Researcher: The target is an antibiotic biosynthesis monooxygenase from Actinomycetes: MVPLIAIVELHIDVTKADDAKTAIREMLSETRSFDGCERVDVLVDQDDPGHLRLYEVWETKEHNAAYSQWRRGPGRSTSLGPLLTTTPASAKFAVDDSI

The starting nanobody is: EVQLQASGGGLVQAGGSLRLSCAASGRTADLLMTAWFRQAPGKEREFVTAIKWIRGATSYTDSVKGRFTISRDNAKNTVYLEMNSLKPEDTAVYYCATVLLGGDGRPKDENSYDYWGQGTQVTVSS

In silico complex, binder last:
Amino acid sequence: MVPLIAIVELHIDVTKADDAKTAIREMLSETRSFDGCERVDVLVDQDDPGHLRLYEVWETKEHNAAYSQWRRGPGRSTSLGPLLTTTPASAKFAVDDSI
Amino acid sequence: EVQLQASGGGLVQAGGSLRLSCAASGRTADLLMTAWFRQAPGKEREFVTAIKWIRGATSYTDSVKGRFTISRDNAKNTVYLEMNSLKPEDTAVYYCATVLLGGDGRPKDENSYDYWGQGTQVTVSS
């Protein structure tokens, strides 16, 4: 099985940073508990403290797809959006071991 | 800090059953995943099964599927391993291990787990 890497871009309102980090922590406790979620790192842009990036490792793309579908419905977060300055964006990748 | 107490091992005839328990104490509000590993004499420690606490997702190594069942009791912070149709090759010390929220969620990688119990001996005679 080929692991799937998901990169999620988050831009938090730095004037609400404590609330934003709390909301992200709560959201990620759900994410990490999903079948096939193997790792989630929260990365902070060293030139912009309001720019966070989630580095997610999923066992398969199907596991991530099931999680993503849940987030669009019953798992939708209502607490994080007001704390962000932009809409989150995500992109999906596979590892290319030939390089 | 989490402390794990594994229990329930013993001597059983082939085809028999045992139930192991792994009780967690300490910082139990943040449990992500608890697993059983086993180590037979002269062998490397190997993954048996794991369960994630919040959503109940489970993983099993192929050799135990259909014979072993992992479950959890949130009120007691305890994980159980029901072992049925036991074979002599199931003989091992069984260890439970856990990782907290924010940790690595790879069930089969023993480096994912930060806290380990002392183990309980299971011996299956033919």
């Amino acid at each position: 099985m080929v692991p799937l890497i998901a990169i999620v871009e988050l831009h938090i309102d730095v004037t609400k940073a404590d609330d934003a980090k709390t909301a992200i922590r709560e959201m990620l406790s759900e994410t990490r508990s999903f079948d096939g979620c193997e790792r989630v790192d929260v990365l902070v842009d060293q030139d912009d403290p309001g720019h966070l990036r989630l580095y997610e490792v999923w066992e398969t793309k199907e596991h991530n797809a099931a999680y993503s579908q849940w987030r669009r419905g019953p798992g939708r977060s209502t607490s994080l959006g007001p704390l962000l300055t932009t809409t989150p964006a995500s992109a999906k990748f596979a590892v290319d071991d030939s390089i | 800090e989490v402390q794990l107490q594994a229990s329930g091992g013993g001597l059983v005839q082939a085809g028999g059953s045992l139930r192991l328990s792994c009780a967690a104490s300490g910082r139990t509000a943040d449990l992500l995943m608890t697993a059983w590993f086993r180590q037979a004499p002269g062998k490397e420690r190997e993954f048996v099964t794991a369960i994630k606490w919040i959503r109940g997702a489970t993983s099993y190594t192929d050799s135990v599927k259909g014979r072993f069942t992992i479950s959890r009791d949130n009120a007691k912070n305890t994980v159980y391993l029901e072992m049925n149709s036991l074979k002599p090759e199931d003989t091992a010390v069984y260890y439970c291990a856990t990782v907290l929220l924010g940790g690595d969620g790879r069930p089969k990688d023993e480096n994912s787990y930060d806290y380990w119990g002392q183990g309980t001996q299971v011996t299956v005679s033919s």

Where do they meet?

Modeller: Every binding verdict here comes from a prediction, and the structures too are computed rather than measured. Numbering is sequential along each chain, without an antibody scheme.

The site spans a target helix bearing S29, R32 and S33, a loop with F34, D35 and C37, and a strand with E38. In the binder's CDR1, L32 rests against target R32. In CDR2, K52 hydrogen-bonds to the backbone of target R32, F34 and C37, while I54, R55 and A57 cover target S33 to D35. In CDR3, L101 meets target S29, G105 forms a backbone hydrogen bond with target E38, and D104 and R106 make salt bridges with target R39 and E38 respectively.

Researcher: With that as the template, what does R106E do?

Modeller: It is predicted to diminish binding. The arginine lies against target E38 and pairs with its charge. Glutamate probably turns that attraction into repulsion, though the variant cannot be placed reliably on the target.

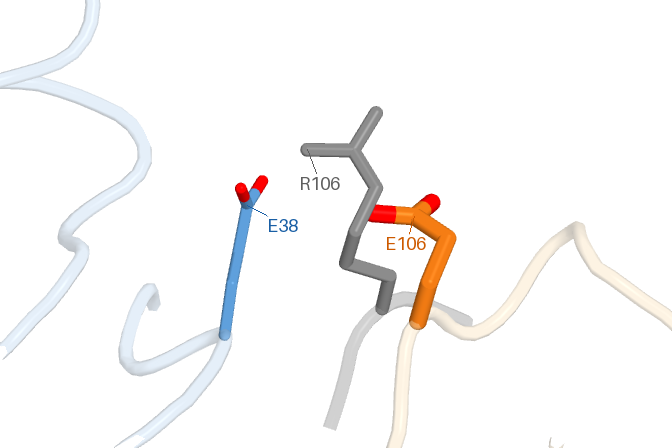
R106E beside target E38, with the old side chain gray, the new one orange and the target's residues blue. Throughout, dashed lines are the polar contacts of just the one model drawn; the text counts only contacts that most of the models share.

Researcher: What about L101Y/G102R/R106S?

Modeller: This design is a poorer predicted binder. It enlarges the CDR3 residues beside target S29 and R32, and serine cannot keep the salt bridge to target E38. Crowding or the lost pairing could be responsible, but there is no dependable pose to distinguish them.

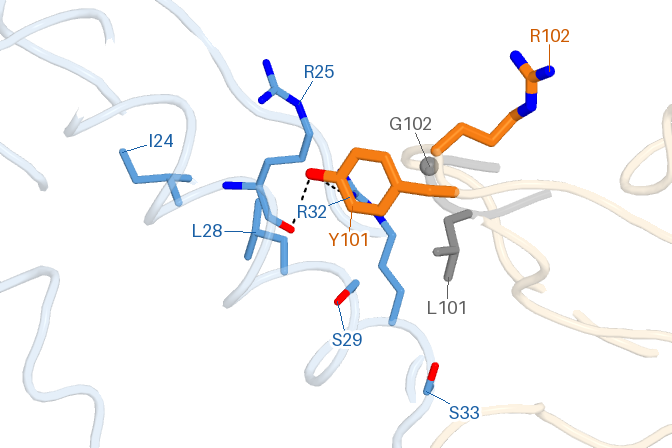
L101Y and G102R near target R25, S29, R32 and S33.

Researcher: And L32F/G103R/G105A?

Modeller: Together they are predicted to diminish binding. In the template, L32 contacts target R32, G103 has no lasting contact, and G105 bonds to the backbone of target E38. The new placement is uncertain. Glycine allows backbone angles that other residues resist, so these replacements may reshape CDR3.

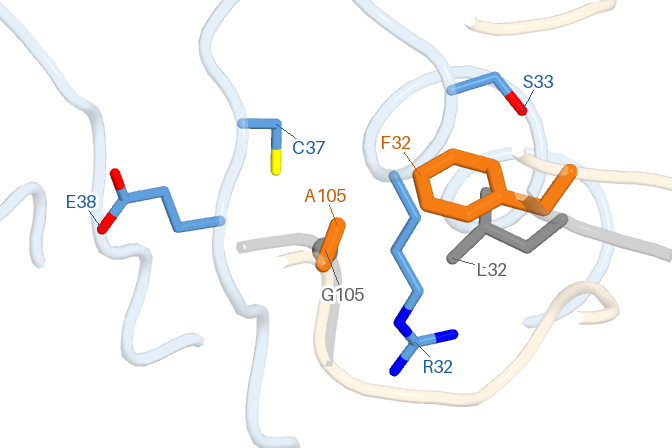
L32F and G105A with target R32, S33, C37 and E38.

Researcher: How does D104Y/P107V fare?

Modeller: It gives a poorer predicted binder. Tyrosine lacks the charge that pairs binder D104 with target R39. Binder P107 has no consistent contact, but its ring may stiffen CDR3. Either loss could matter, and the variant's contacts are unresolved.

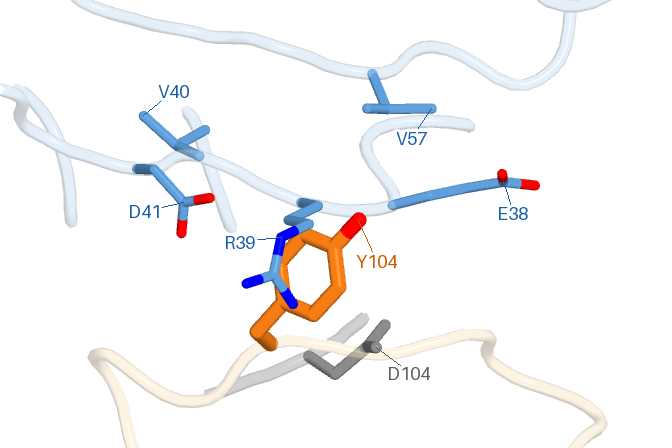
D104Y laid onto the template's pose, near target E38, R39, V40 and D41.

Researcher: What happens with D104W/G105N?

Modeller: The pair is predicted to diminish binding. Tryptophan gives up the salt bridge to target R39, while asparagine may disturb the backbone bond to target E38. No convincing pose emerges to confirm either explanation.

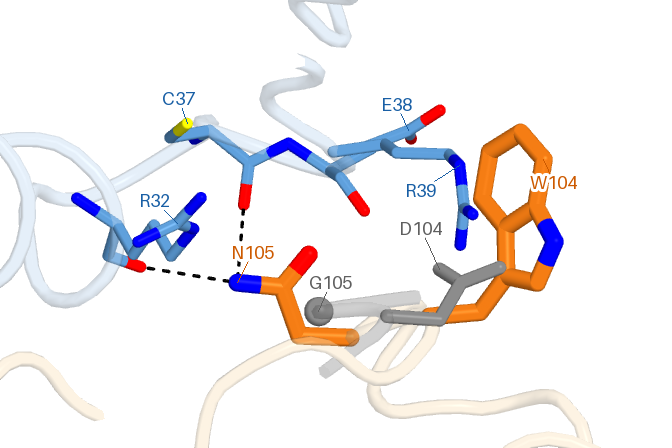
D104W and G105N beside target R32, C37, E38 and R39.

Researcher: And G102H/G105N/R106P?

Modeller: That is also a poorer predicted binder, with no settled placement. Binder G102 only grazes target R32, whereas G105 and R106 both hold target E38. Proline removes the positive charge and constrains the backbone, so I suspect that this hold suffers.

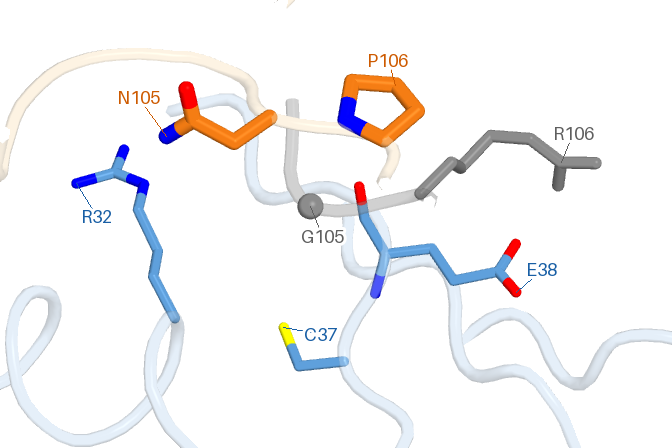
G105N and R106P with target R32, C37 and E38.

Researcher: What does M33A do alone?

Modeller: It is predicted to diminish binding. The contacts don't explain this, since binder M33 has no steady partner on the target and the variant's pose is uncertain. This CDR1 methionine might support the binding loops from within the nanobody.

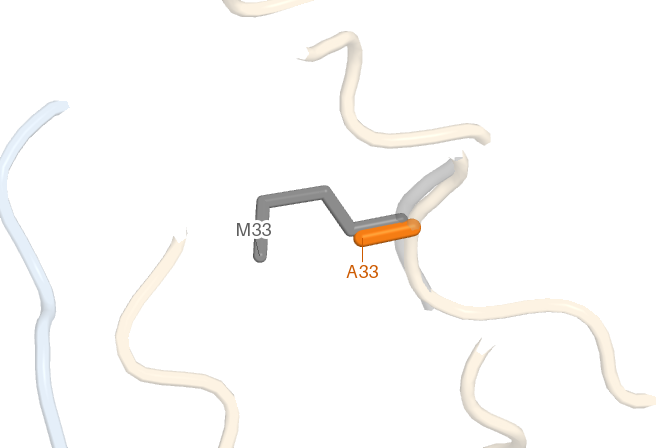
M33A, with no target residue close enough to be drawn.

Researcher: How about G102S/G105P?

Modeller: A poorer predicted binder results. The template's G102 brushes target R32, and its G105 bonds to target E38 through the backbone. Proline has no amide hydrogen and little freedom, so it plausibly disrupts that arrangement. The new contacts are unclear, however, and serine may contribute.

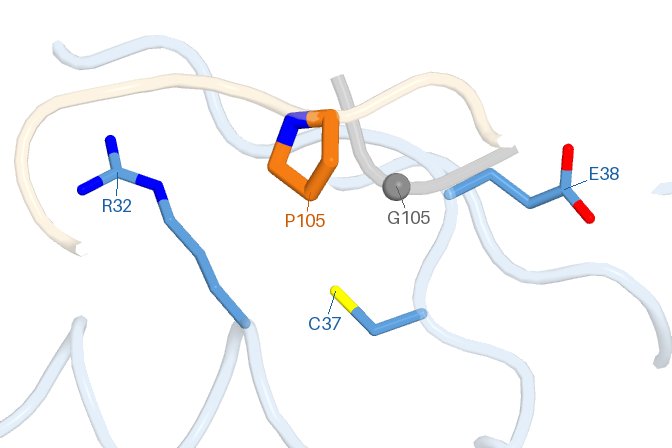
G105P near target R32, C37 and E38.

Researcher: What is the effect of L32Y?

Modeller: This edit is predicted to diminish binding. The binder's leucine sits against target R32, while the tyrosine variant finds no reliable pose. An aromatic ring may fit this space badly, which would agree with the design containing L32F.

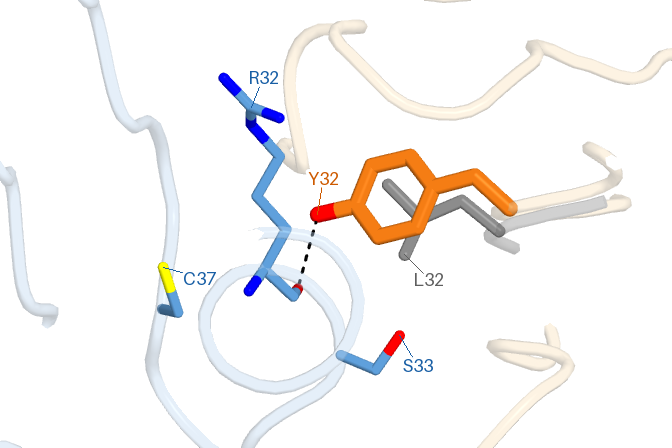
L32Y beside target R32, S33 and C37.

Researcher: And R55P?

Modeller: It makes the nanobody a poorer predicted binder. The arginine stretches over target S33 and F34. Proline probably covers less of that surface and may bend CDR2, although its placement is too uncertain to tell.

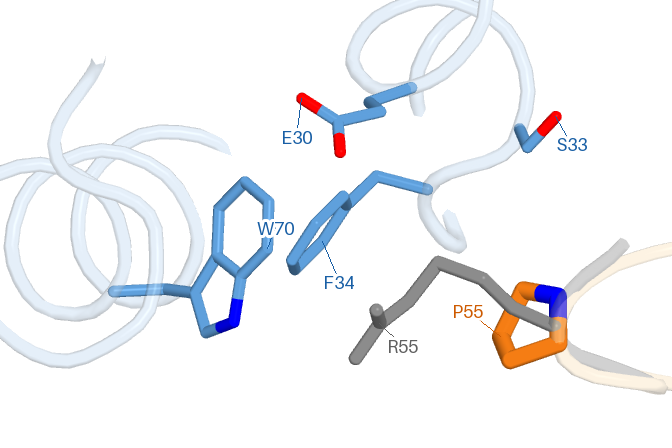
R55P laid onto the template's pose, with target E30, S33, F34 and W70.

Researcher: What about L101T?

Modeller: It is predicted to boost binding, and this design becomes the template. Leucine rests on target S29, whereas threonine only skims target R32, so added contact doesn't explain the gain. A smaller, polar side chain may be easier to accommodate against this polar face of the helix.

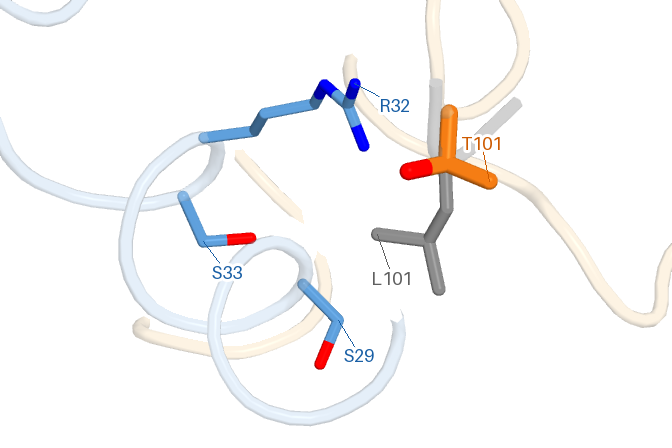
L101T near target S29, R32 and S33.

Researcher: How does I54L/T101D compare with that template?

Modeller: It is a better predicted binder, and both edits carry forward. Binder I54 lies against target S29 and S33 in the template, and leucine shifts that contact to E30 and S33. Binder D101 replaces threonine's light touch with a salt bridge to target R32, plus packing and a hydrogen bond with target S29. A short acid seems suited to those neighbours, but neither edit is tested alone.

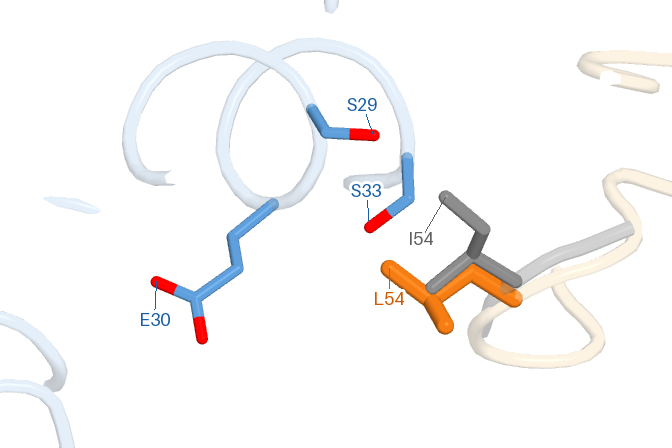
I54L beside target S29, E30 and S33.

Researcher: And R55F/G102K/D104S?

Modeller: These edits are predicted to boost binding, and all enter the template. Binder F55 keeps the contacts with target S33 and F34 and adds E30 and W70, plausibly because its ring suits the aromatic patch. Binder K102 leans on target R32, which glycine hardly reaches, though it brings a positive charge near target R25. Binder D104 has only faint contact with target E38 and R39 by now, so serine, which brushes E38, may sacrifice little.

Elsewhere, binder L32 gains contact with target S33, and binder D101 loses its hydrogen bond to target S29. The credit belongs to the combination.

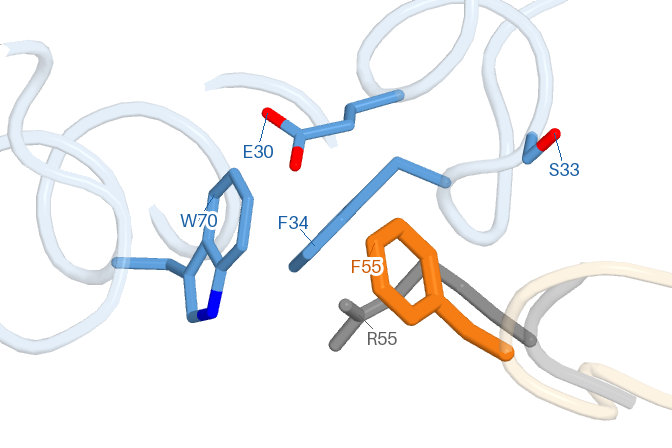
R55F with target E30, S33, F34 and W70.

Researcher: What does D101S/S104V/R106Y do?

Modeller: It yields a far poorer predicted binder. Binder positions 101 and 104 touch the target only lightly, before and after. Binder Y106 still lies against target E38 but loses the salt bridge, and binder K102 no longer packs against target R32. Packing alone may be insufficient at 106, although the other edits could share the blame.

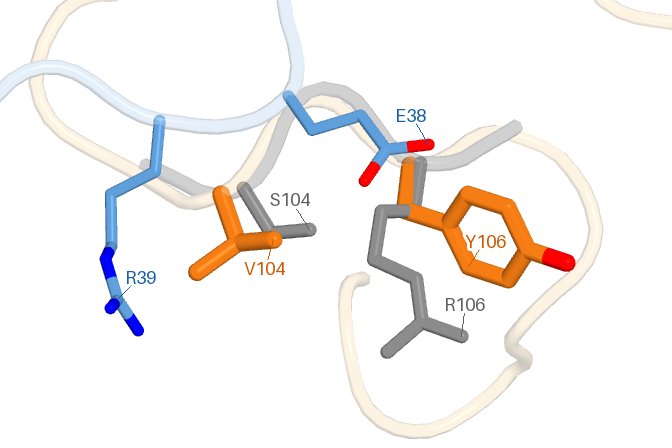
S104V and R106Y beside target E38 and R39.

Researcher: How about L32R/A57L/D101L?

Modeller: This set is predicted to diminish binding sharply, and no trustworthy pose remains. Binder L32 contacts target R32 and S33, so arginine there could face a like charge. Leucine at 57 may crowd target D35, where alanine fits, and leucine at 101 removes an acid near target R32.

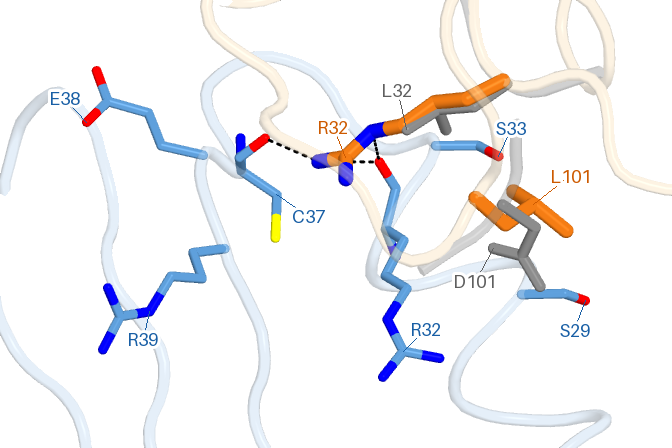
L32R and D101L with target S29, R32, S33 and E38.

Researcher: And D101N/K102Y/G105K?

Modeller: The design is a much poorer predicted binder, despite new hydrogen bonds. Binder N101 bonds to target S33 and the backbone of S29, binder G103 to target R32, and binder S104 to target D41. However, binder Y102 scarcely reaches target R32, K105 loses the backbone bond to target E38, and binder R106 loses both its packing and its salt bridge there. The hold on E38 may be worth more than the added bonds.

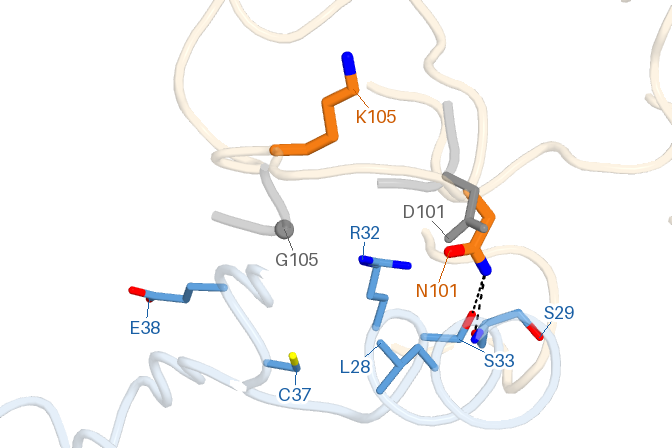
D101N and G105K near target S29, R32, S33 and E38.

Researcher: What happens with L32Q/K52N/R106K?

Modeller: They are predicted to diminish binding greatly, leaving the pose unresolved. Asparagine is probably too short to reach the target backbone as binder K52 does. Glutamine makes the contact with target R32 and S33 more polar, and lysine keeps the charge facing target E38 but changes its geometry. Their effects cannot be separated.

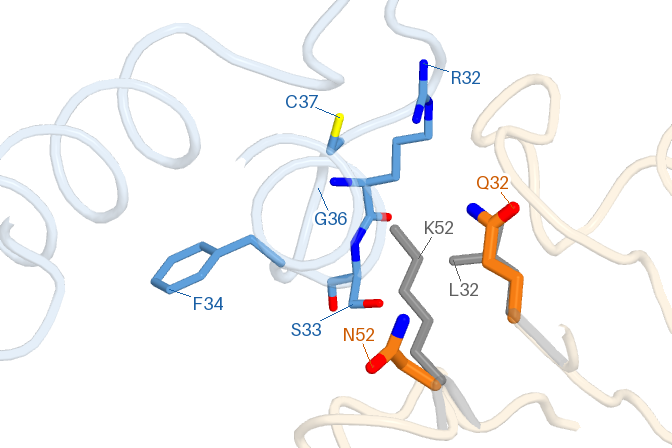
L32Q and K52N laid onto the template's pose, with target R32, S33, F34 and C37.

Researcher: Which design is best overall?

Modeller: The one carrying I54L/R55F/L101D/G102K/D104S, a far better predicted binder than the start, with a confidently modelled interface: EVQLQASGGGLVQAGGSLRLSCAASGRTADLLMTAWFRQAPGKEREFVTAIKWLFGATSYTDSVKGRFTISRDNAKNTVYLEMNSLKPEDTAVYYCATVLDKGSGRPKDENSYDYWGQGTQVTVSS

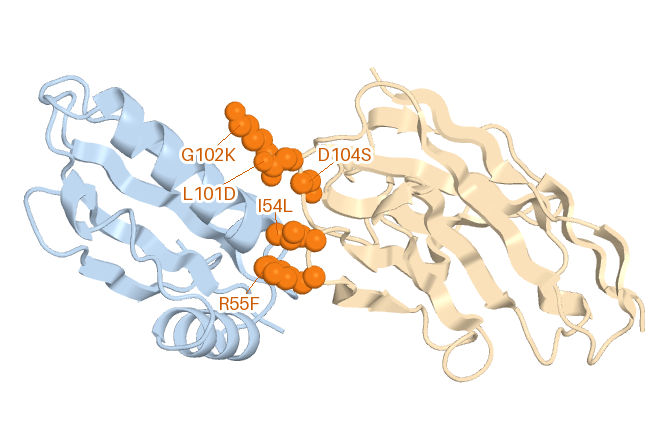
The whole final complex, with the target pale blue, the binder pale orange and the side chains that differ from the start as orange spheres.

Researcher: What does this target want from a binder?

Modeller: The predictions favor keeping K52 against the target backbone at R32, F34 and C37, with a flexible G105 and a positive R106 holding target E38. Of those binder positions, only 106 is tested alone. They also favor hydrophobic cover: leucine at 32 over target R32 and S33, leucine at 54 over target E30 and S33, phenylalanine at 55 beside target F34 and W70, and a small alanine at 57 by target D35. Binder position 101 appears to prefer threonine or aspartate to leucine, while L54, F55, D101, K102 and S104 are supported only in combinations.

The predictions argue against an acid at binder position 106, tyrosine at 32, proline at 55 and trimming M33 to alanine. Every design that replaces the binder's L32, K52, G105 or R106 is a poorer predicted binder, even when it gains hydrogen bonds elsewhere.